# Designing a minibinder against a Uma2 family endonuclease

The target is a Uma2 family endonuclease from *Cryptosporangium phraense*.

Target sequence: MSSPARERGVSVSEWMAATAGDLEWVEVSDGKFVVKRLGGNPHHIVACELRNEFLRQWPESVAAAPGHWALRAFGEDHVSIARIPDVLVNGPAVRSTSIFAGTPDAVVEVWSPTNTLAEMNVKRREYRDAGAAVFLEAFLTDTFDVHLQWYVLDQGQWVLQAAAEGARELRVEGPRPFTVVPNSLLR

Starting binder sequence: MSSEEKLRKILEELDEIDEKLSDFFYIVVFYAKGKGIEGSSDIFQAIFQMKNAVKEMMKKIKELLE

Predicted structure:
Amino acid sequence: MSSPARERGVSVSEWMAATAGDLEWVEVSDGKFVVKRLGGNPHHIVACELRNEFLRQWPESVAAAPGHWALRAFGEDHVSIARIPDVLVNGPAVRSTSIFAGTPDAVVEVWSPTNTLAEMNVKRREYRDAGAAVFLEAFLTDTFDVHLQWYVLDQGQWVLQAAAEGARELRVEGPRPFTVVPNSLLR
Amino acid sequence: MSSEEKLRKILEELDEIDEKLSDFFYIVVFYAKGKGIEGSSDIFQAIFQMKNAVKEMMKKIKELLE
Repeated sequence: MSSPARERGVSVSEWMAATAGDLEWVEVSDGKFVVKRLGGNPHHIVACELRNEFLRQWPESVAAAPGHWALRAFGEDHVSIARIPDVLVNGPAVRSTSIFAGTPDAVVEVWSPTNTLAEMNVKRREYRDAGAAVFLEAFLTDTFDVHLQWYVLDQGQWVLQAAAEGARELRVEGPRPFTVVPNSLLR
Repeated sequence: MSSEEKLRKILEELDEIDEKLSDFFYIVVFYAKGKGIEGSSDIFQAIFQMKNAVKEMMKKIKELLE
């Protein structure tokens, strides 16, 4: 049974109540609830290690794994797009509120083979339109290899600045220096 | 269709191509590289180069519309 779209999105209270449950988290896209399935331990390890790398290399940053982010709000009490990215990086607002409503410095998604192309494309567009400065996609394969793609927002478009896999170092200069060896994220 | 309208249509098509290239990354990473298929790293690098070329084309077309 599909959830009906609400004209003004859903209330923040409804979203928090829906996502407080079981093994599944709930996101909001185009005013509709969408289930976000939790990954296994390797997925969580990659997310946590990426959070740690952001904190180490971008030392004034605050990072959550995962984070709650209201990308598009309607009024003060409703959201039409709300996501729970695997890592959310930005300043003090993440520490001081249950839900971040600003523009993050970086958003990370850790993808597995069970994620669909449609789901991935919707999130890429949503994060672009919300103005995230960096979108880091991590791909965790069935053989526990990690592949990384670093996108920077430039004039309303995702620009792929670097990609790396396995033991090869990912190194970028923009918007801030960052370096990581993908397979080191799964020690 | 005016020249401006044709250029804006090309930008829409390039954006769709970029999405398809992202789909190809997904397929190459999870299907080819994850299965150890020979040549998959070359395909991955080719897709990376193609996405950069699409971005440069879009940038130049936007300059023409200015």

All structures and binding outcomes here are computed predictions, with no experimental measurements behind them.

## Round 1: M58Y

M58Y, in the binder's second helix, comes out far ahead in the prediction and gives the new parent sequence. Methionine and tyrosine both rest against target Q157, but a flat ring may cover it better. Changes elsewhere may also matter: binder F25 shifts from target L160 to F139 and H147, and binder Y26 gains a hydrogen bond to target R124.

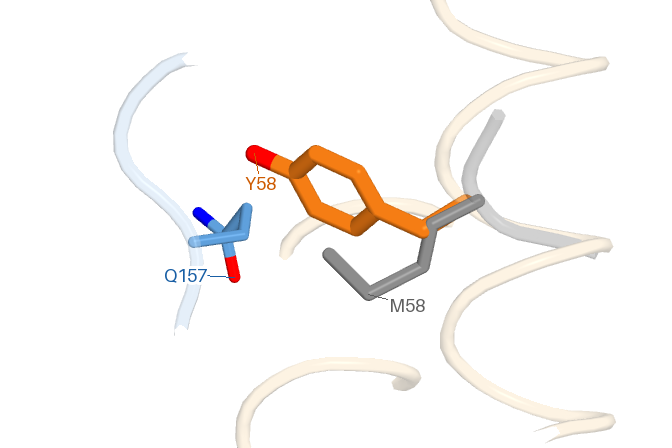
M58Y beside target Q157, with the old side chain in gray, the new one in orange and the target in blue. These views use one predicted model apiece and draw its polar contacts as dashes; a bond that most other predictions lack is treated as absent in the text.

## Round 2: G34L

G34L, in the first helix, is predicted to bind far worse and is dropped. Glycine only grazes target T141 and T143, and leucine finds no lasting partner. There may be too little room here for a bulky side chain.

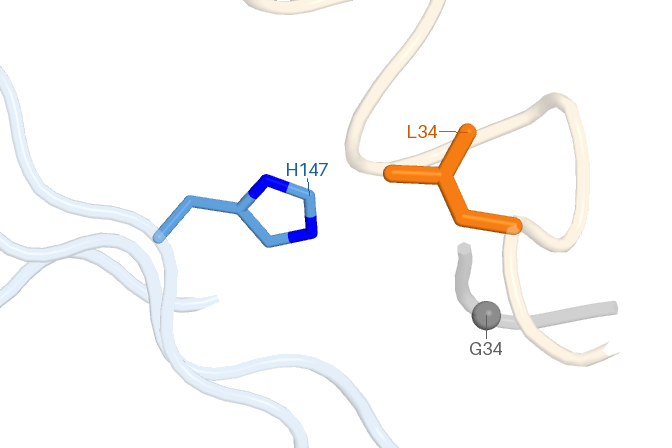
G34L and target H147, with the old binder laid onto the new pose.

## Round 3: E19H

With E19H, the design falls far behind in the prediction, so glutamate stays. From the first helix, E19 touches target N121 and forms a salt bridge with R125. The histidine variant cannot be placed reliably on the target, plausibly because a mostly neutral ring is a poor partner for arginine.

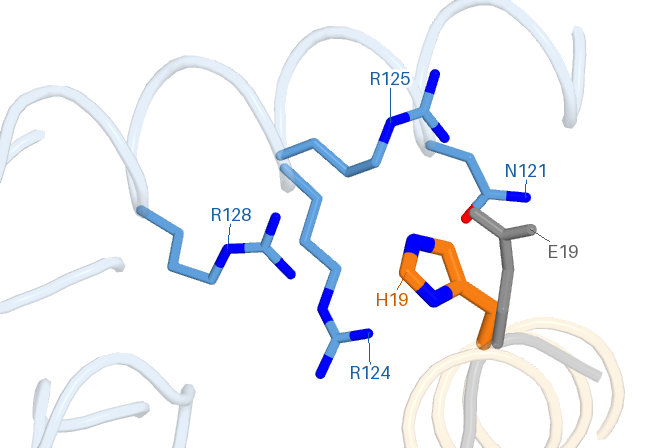
E19H with target N121, R124, R125 and R128.

## Round 4: F30P

Predicted binding is far worse with F30P, which is discarded. F30 nestles against target W111, S112, P113 and F139, whereas the variant has no dependable bound arrangement. Proline removes a broad nonpolar surface and probably distorts the first helix too.

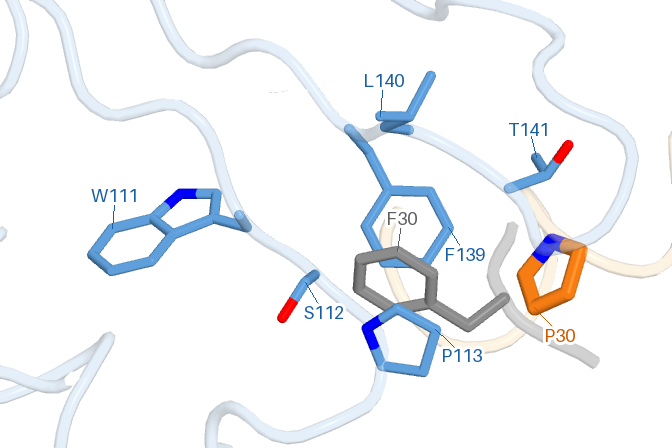
F30P among target W111, S112, P113 and F139.

## Round 5: Y58W

Y58W is predicted to bind better and enters the parent sequence. Tryptophan lies against target Q157 as tyrosine does, while binder V29 loses contact with target H147. The contacts do not explain the gain, though the larger ring may bury more surface.

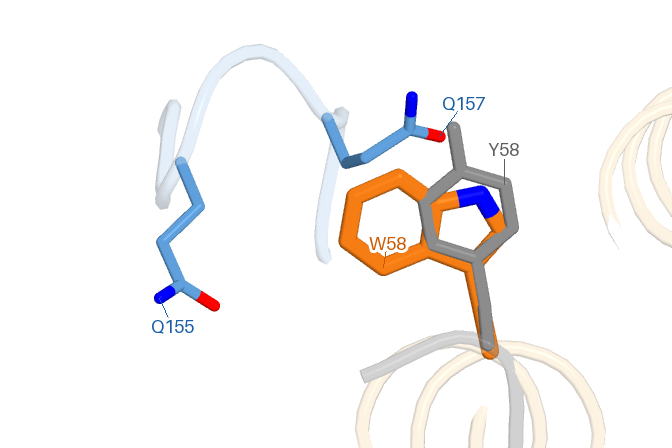
Y58W near target Q155 and Q157.

## Round 6: W58Q

W58Q comes out far behind in the prediction, and tryptophan remains. The ring that leans on target Q157 gives way to a flexible polar side chain, and the binder's placement becomes uncertain. Together with methionine and tyrosine, this suggests that the position rewards a broad aromatic face.

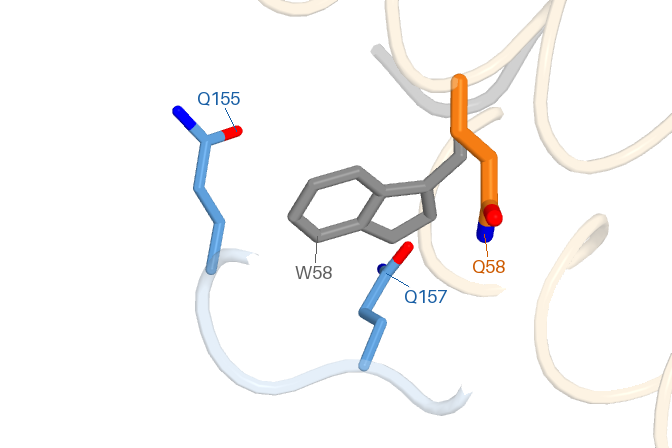
W58Q near target Q155 and Q157.

## Round 7: Y26F+K55A

Y26F+K55A comes out ahead in the prediction, and both replacements are carried forward. Without its hydroxyl, binder residue 26 gives up hydrogen bonds to target R124 and E137, keeps L117 and M120, and trades F139 for P113. In the second helix, A55 loses lysine's hydrogen bond to target Q157 and only skims the surface. Binder D15 also gains a salt bridge with target R128. Phenylalanine may suit its nonpolar neighbors better, but neither replacement can be credited alone.

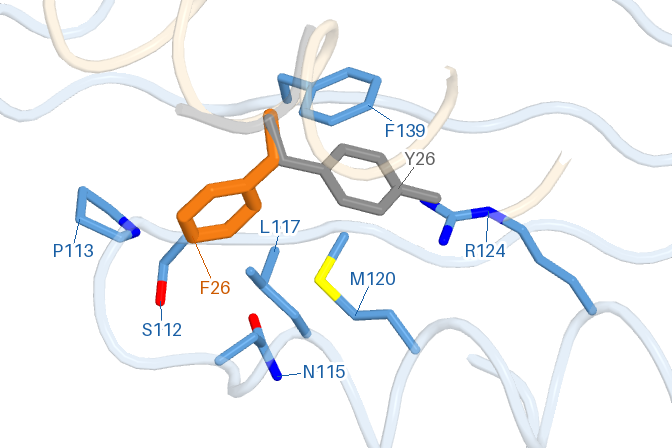
Y26F with target P113, L117, M120, R124 and F139.

## Round 8: N52P

N52P leaves predicted binding about the same and is not adopted. Asparagine brushes target V159 and L160, and proline brushes only L160, so little contact is at stake. Proline usually strains a helix, but no net cost appears here.

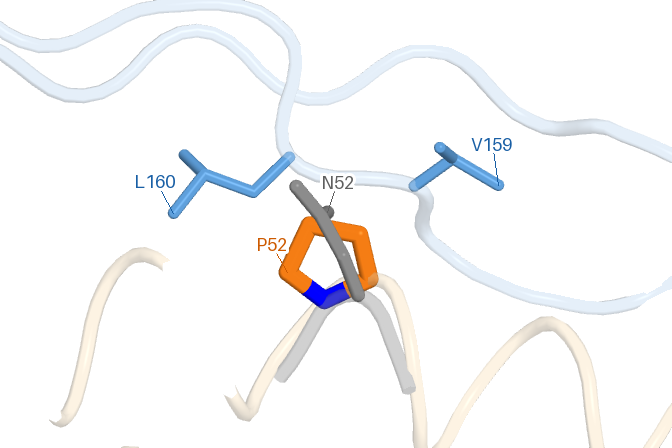
N52P beside target V159 and L160.

## Round 9: E66R

E66R comes out level in the prediction, leaving the parent sequence unchanged. Neither residue at the binder's C-terminal tip engages the target steadily, which probably explains why reversing the charge matters so little.

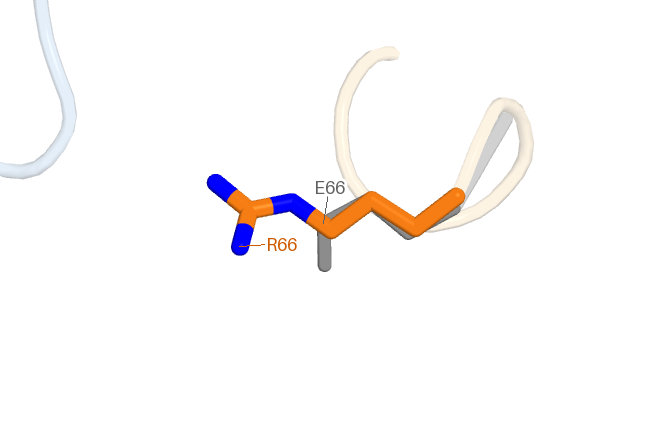
E66R, with no target residue close enough to draw.

## Round 10: F30W

F30W is predicted to bind far worse and is set aside. Phenylalanine fits against target W111, S112, P113, F139, L140 and T141, while tryptophan reaches only P113 and D142. The larger ring, helpful at binder position 58, seems too big for this recess.

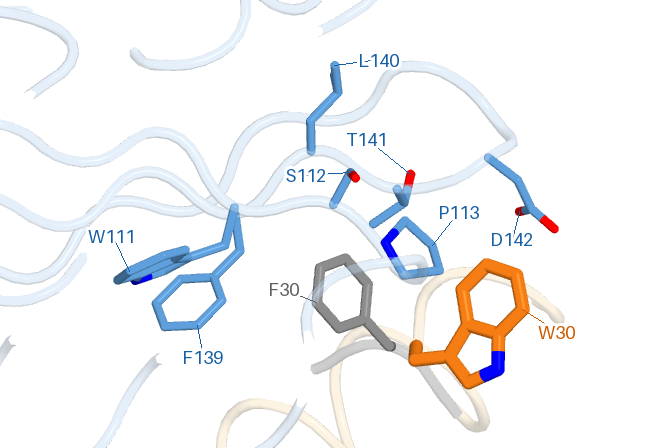
F30W among target W111, P113, F139, T141 and D142.

## Round 11: V29N+F30V

The pair V29N+F30V lands far behind in the prediction, and neither replacement is kept. Binder V29 sits against target F139 and H147, which asparagine merely grazes, and V30 holds none of phenylalanine's contacts. Lost nonpolar packing is the likely cause, although the share of each replacement is unknown.

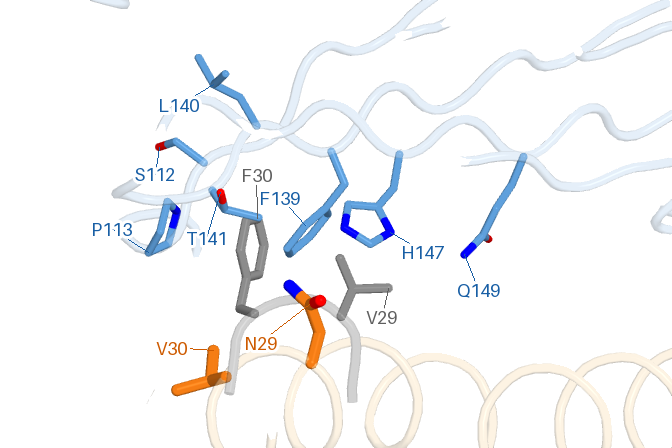
V29N+F30V with target P113, F139, T141 and H147.

## Round 12: F24A+V29F

F24A+V29F is predicted to bind better and becomes the parent sequence. Binder position 24 has no stable target contact before or after. F29 retains valine's partners, target F139 and H147, and extends to T141 and E165. Nearby, binder F25 moves from target Q149 and L160 to F139 and H147. Fuller coverage of these target strands is a plausible explanation, but F24A may contribute indirectly.

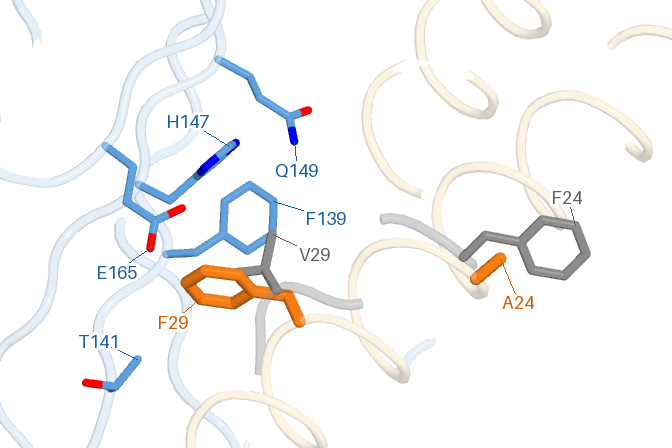
F24A+V29F with target F139, T141, H147, Q149 and E165.

## Round 13: E16D+F30L

E16D+F30L roughly ties in the prediction, so the parent sequence stands. Binder D16 forms a salt bridge with target R125, which E16 hardly reaches. L30 keeps only target P113 from phenylalanine's partners, while binder I27 gains contact with target L117. The new interactions may offset lost packing, or leucine may suffice when binder F29 is beside it.

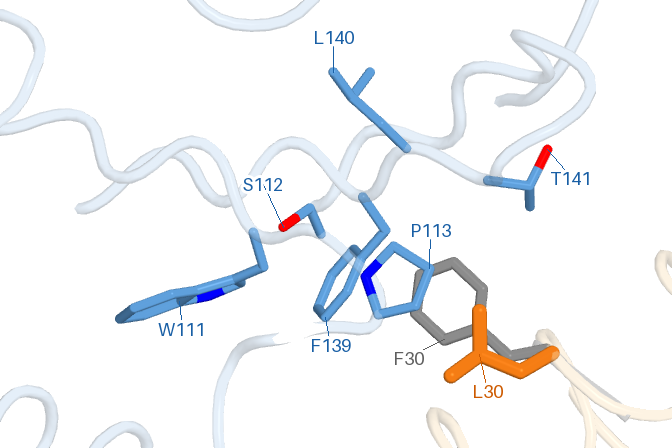
F30L among target W111, S112, P113, F139 and T141.

## Round 14: F26L

F26L comes out behind in the prediction, and phenylalanine is retained. Leucine still meets target L117, M120 and F139 but loses S112 and P113, and binder F29 and F30 also shed contacts. The ring appears to span this patch better and may support its aromatic neighbors.

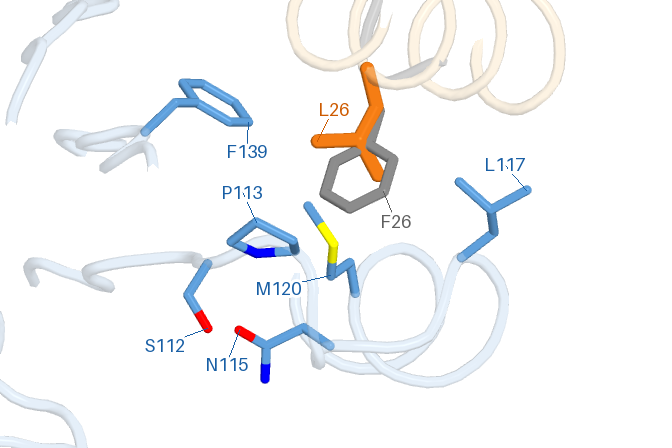
F26L with target S112, P113, L117, M120 and F139.

## Round 15: K51R+N52D

Predicted binding is far worse for K51R+N52D, and the pair is dropped. Binder K51 lies against target Y151, whereas arginine hydrogen-bonds to Q149 and Y151. In the current parent sequence, N52 hydrogen-bonds to the backbone of target L160, but aspartate has no persistent contact. Binder F26 also loses target S112 and P113. Since proline at 52 is tolerated in round 8, the added negative charge or the bulkier arginine may matter more than the lost bond.

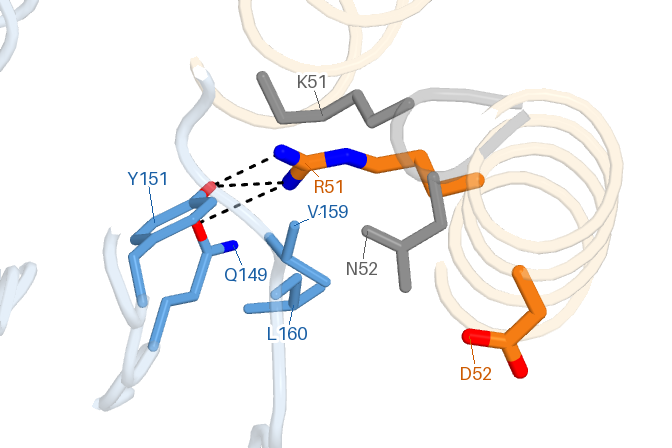
K51R+N52D with target Q149, Y151, V159 and L160.

## Round 16: E19D+D23E

E19D+D23E makes little difference to predicted binding and is not carried forward. Binder D19 preserves the contact with target N121 and the salt bridge to R125. Binder E23 still touches target L117 and hydrogen-bonds to N121. For this pair, keeping the acidic groups seems to matter more than side-chain length.

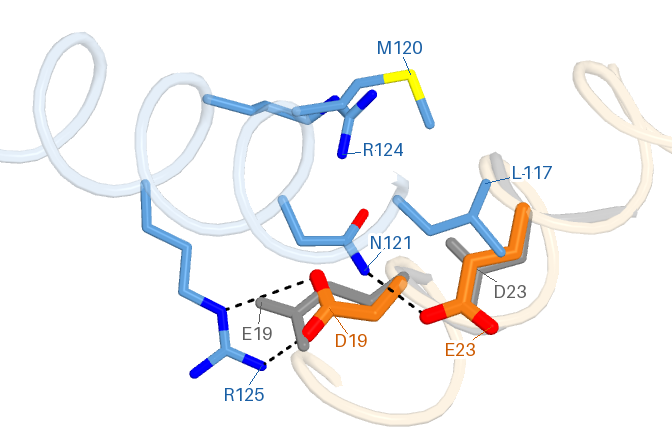
E19D+D23E with target L117, N121, R124 and R125.

## The resulting design

The best design overall comes from round 12 and carries F24A+Y26F+V29F+K55A+M58W relative to the start. It is predicted to bind far better than the starting binder, with a confidently modelled interface.

Final sequence: MSSEEKLRKILEELDEIDEKLSDAFFIVFFYAKGKGIEGSSDIFQAIFQMKNAVAEMWKKIKELLE

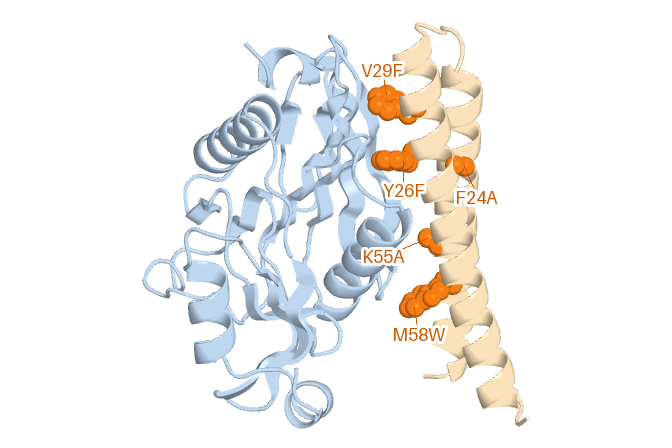
The whole final complex, with the target in pale blue, the binder in pale orange and side chains that differ from the start as orange spheres.

## What this target wants from a binder

The predictions favor a cluster of phenylalanines on the binder's first helix. F25 and F29 cover target F139 and H147, F26 spans target P113, L117 and M120, and F30 fits between the target's P113 loop and F139 strand. Size appears important: leucine falls behind at binder position 26, and at 30 it draws level in combination with E16D.

Beside this cluster, the predictions favor acidic binder residues. E12, D15 and E19 face target R125 and R128, while D23 hydrogen-bonds to target N121. On the second helix, they favor a large aromatic at binder position 58 against target Q157, with tryptophan the best of those tried. Binder F48, K51 and N52 line the target's strands, and binder K33 and K59 pair with target E165 and D154, respectively, although positions 33, 48 and 59 are untested.

The predictions argue against proline or tryptophan at binder position 30, leucine in place of G34, histidine at 19 and glutamine at 58, as well as the combinations V29N+F30V and K51R+N52D.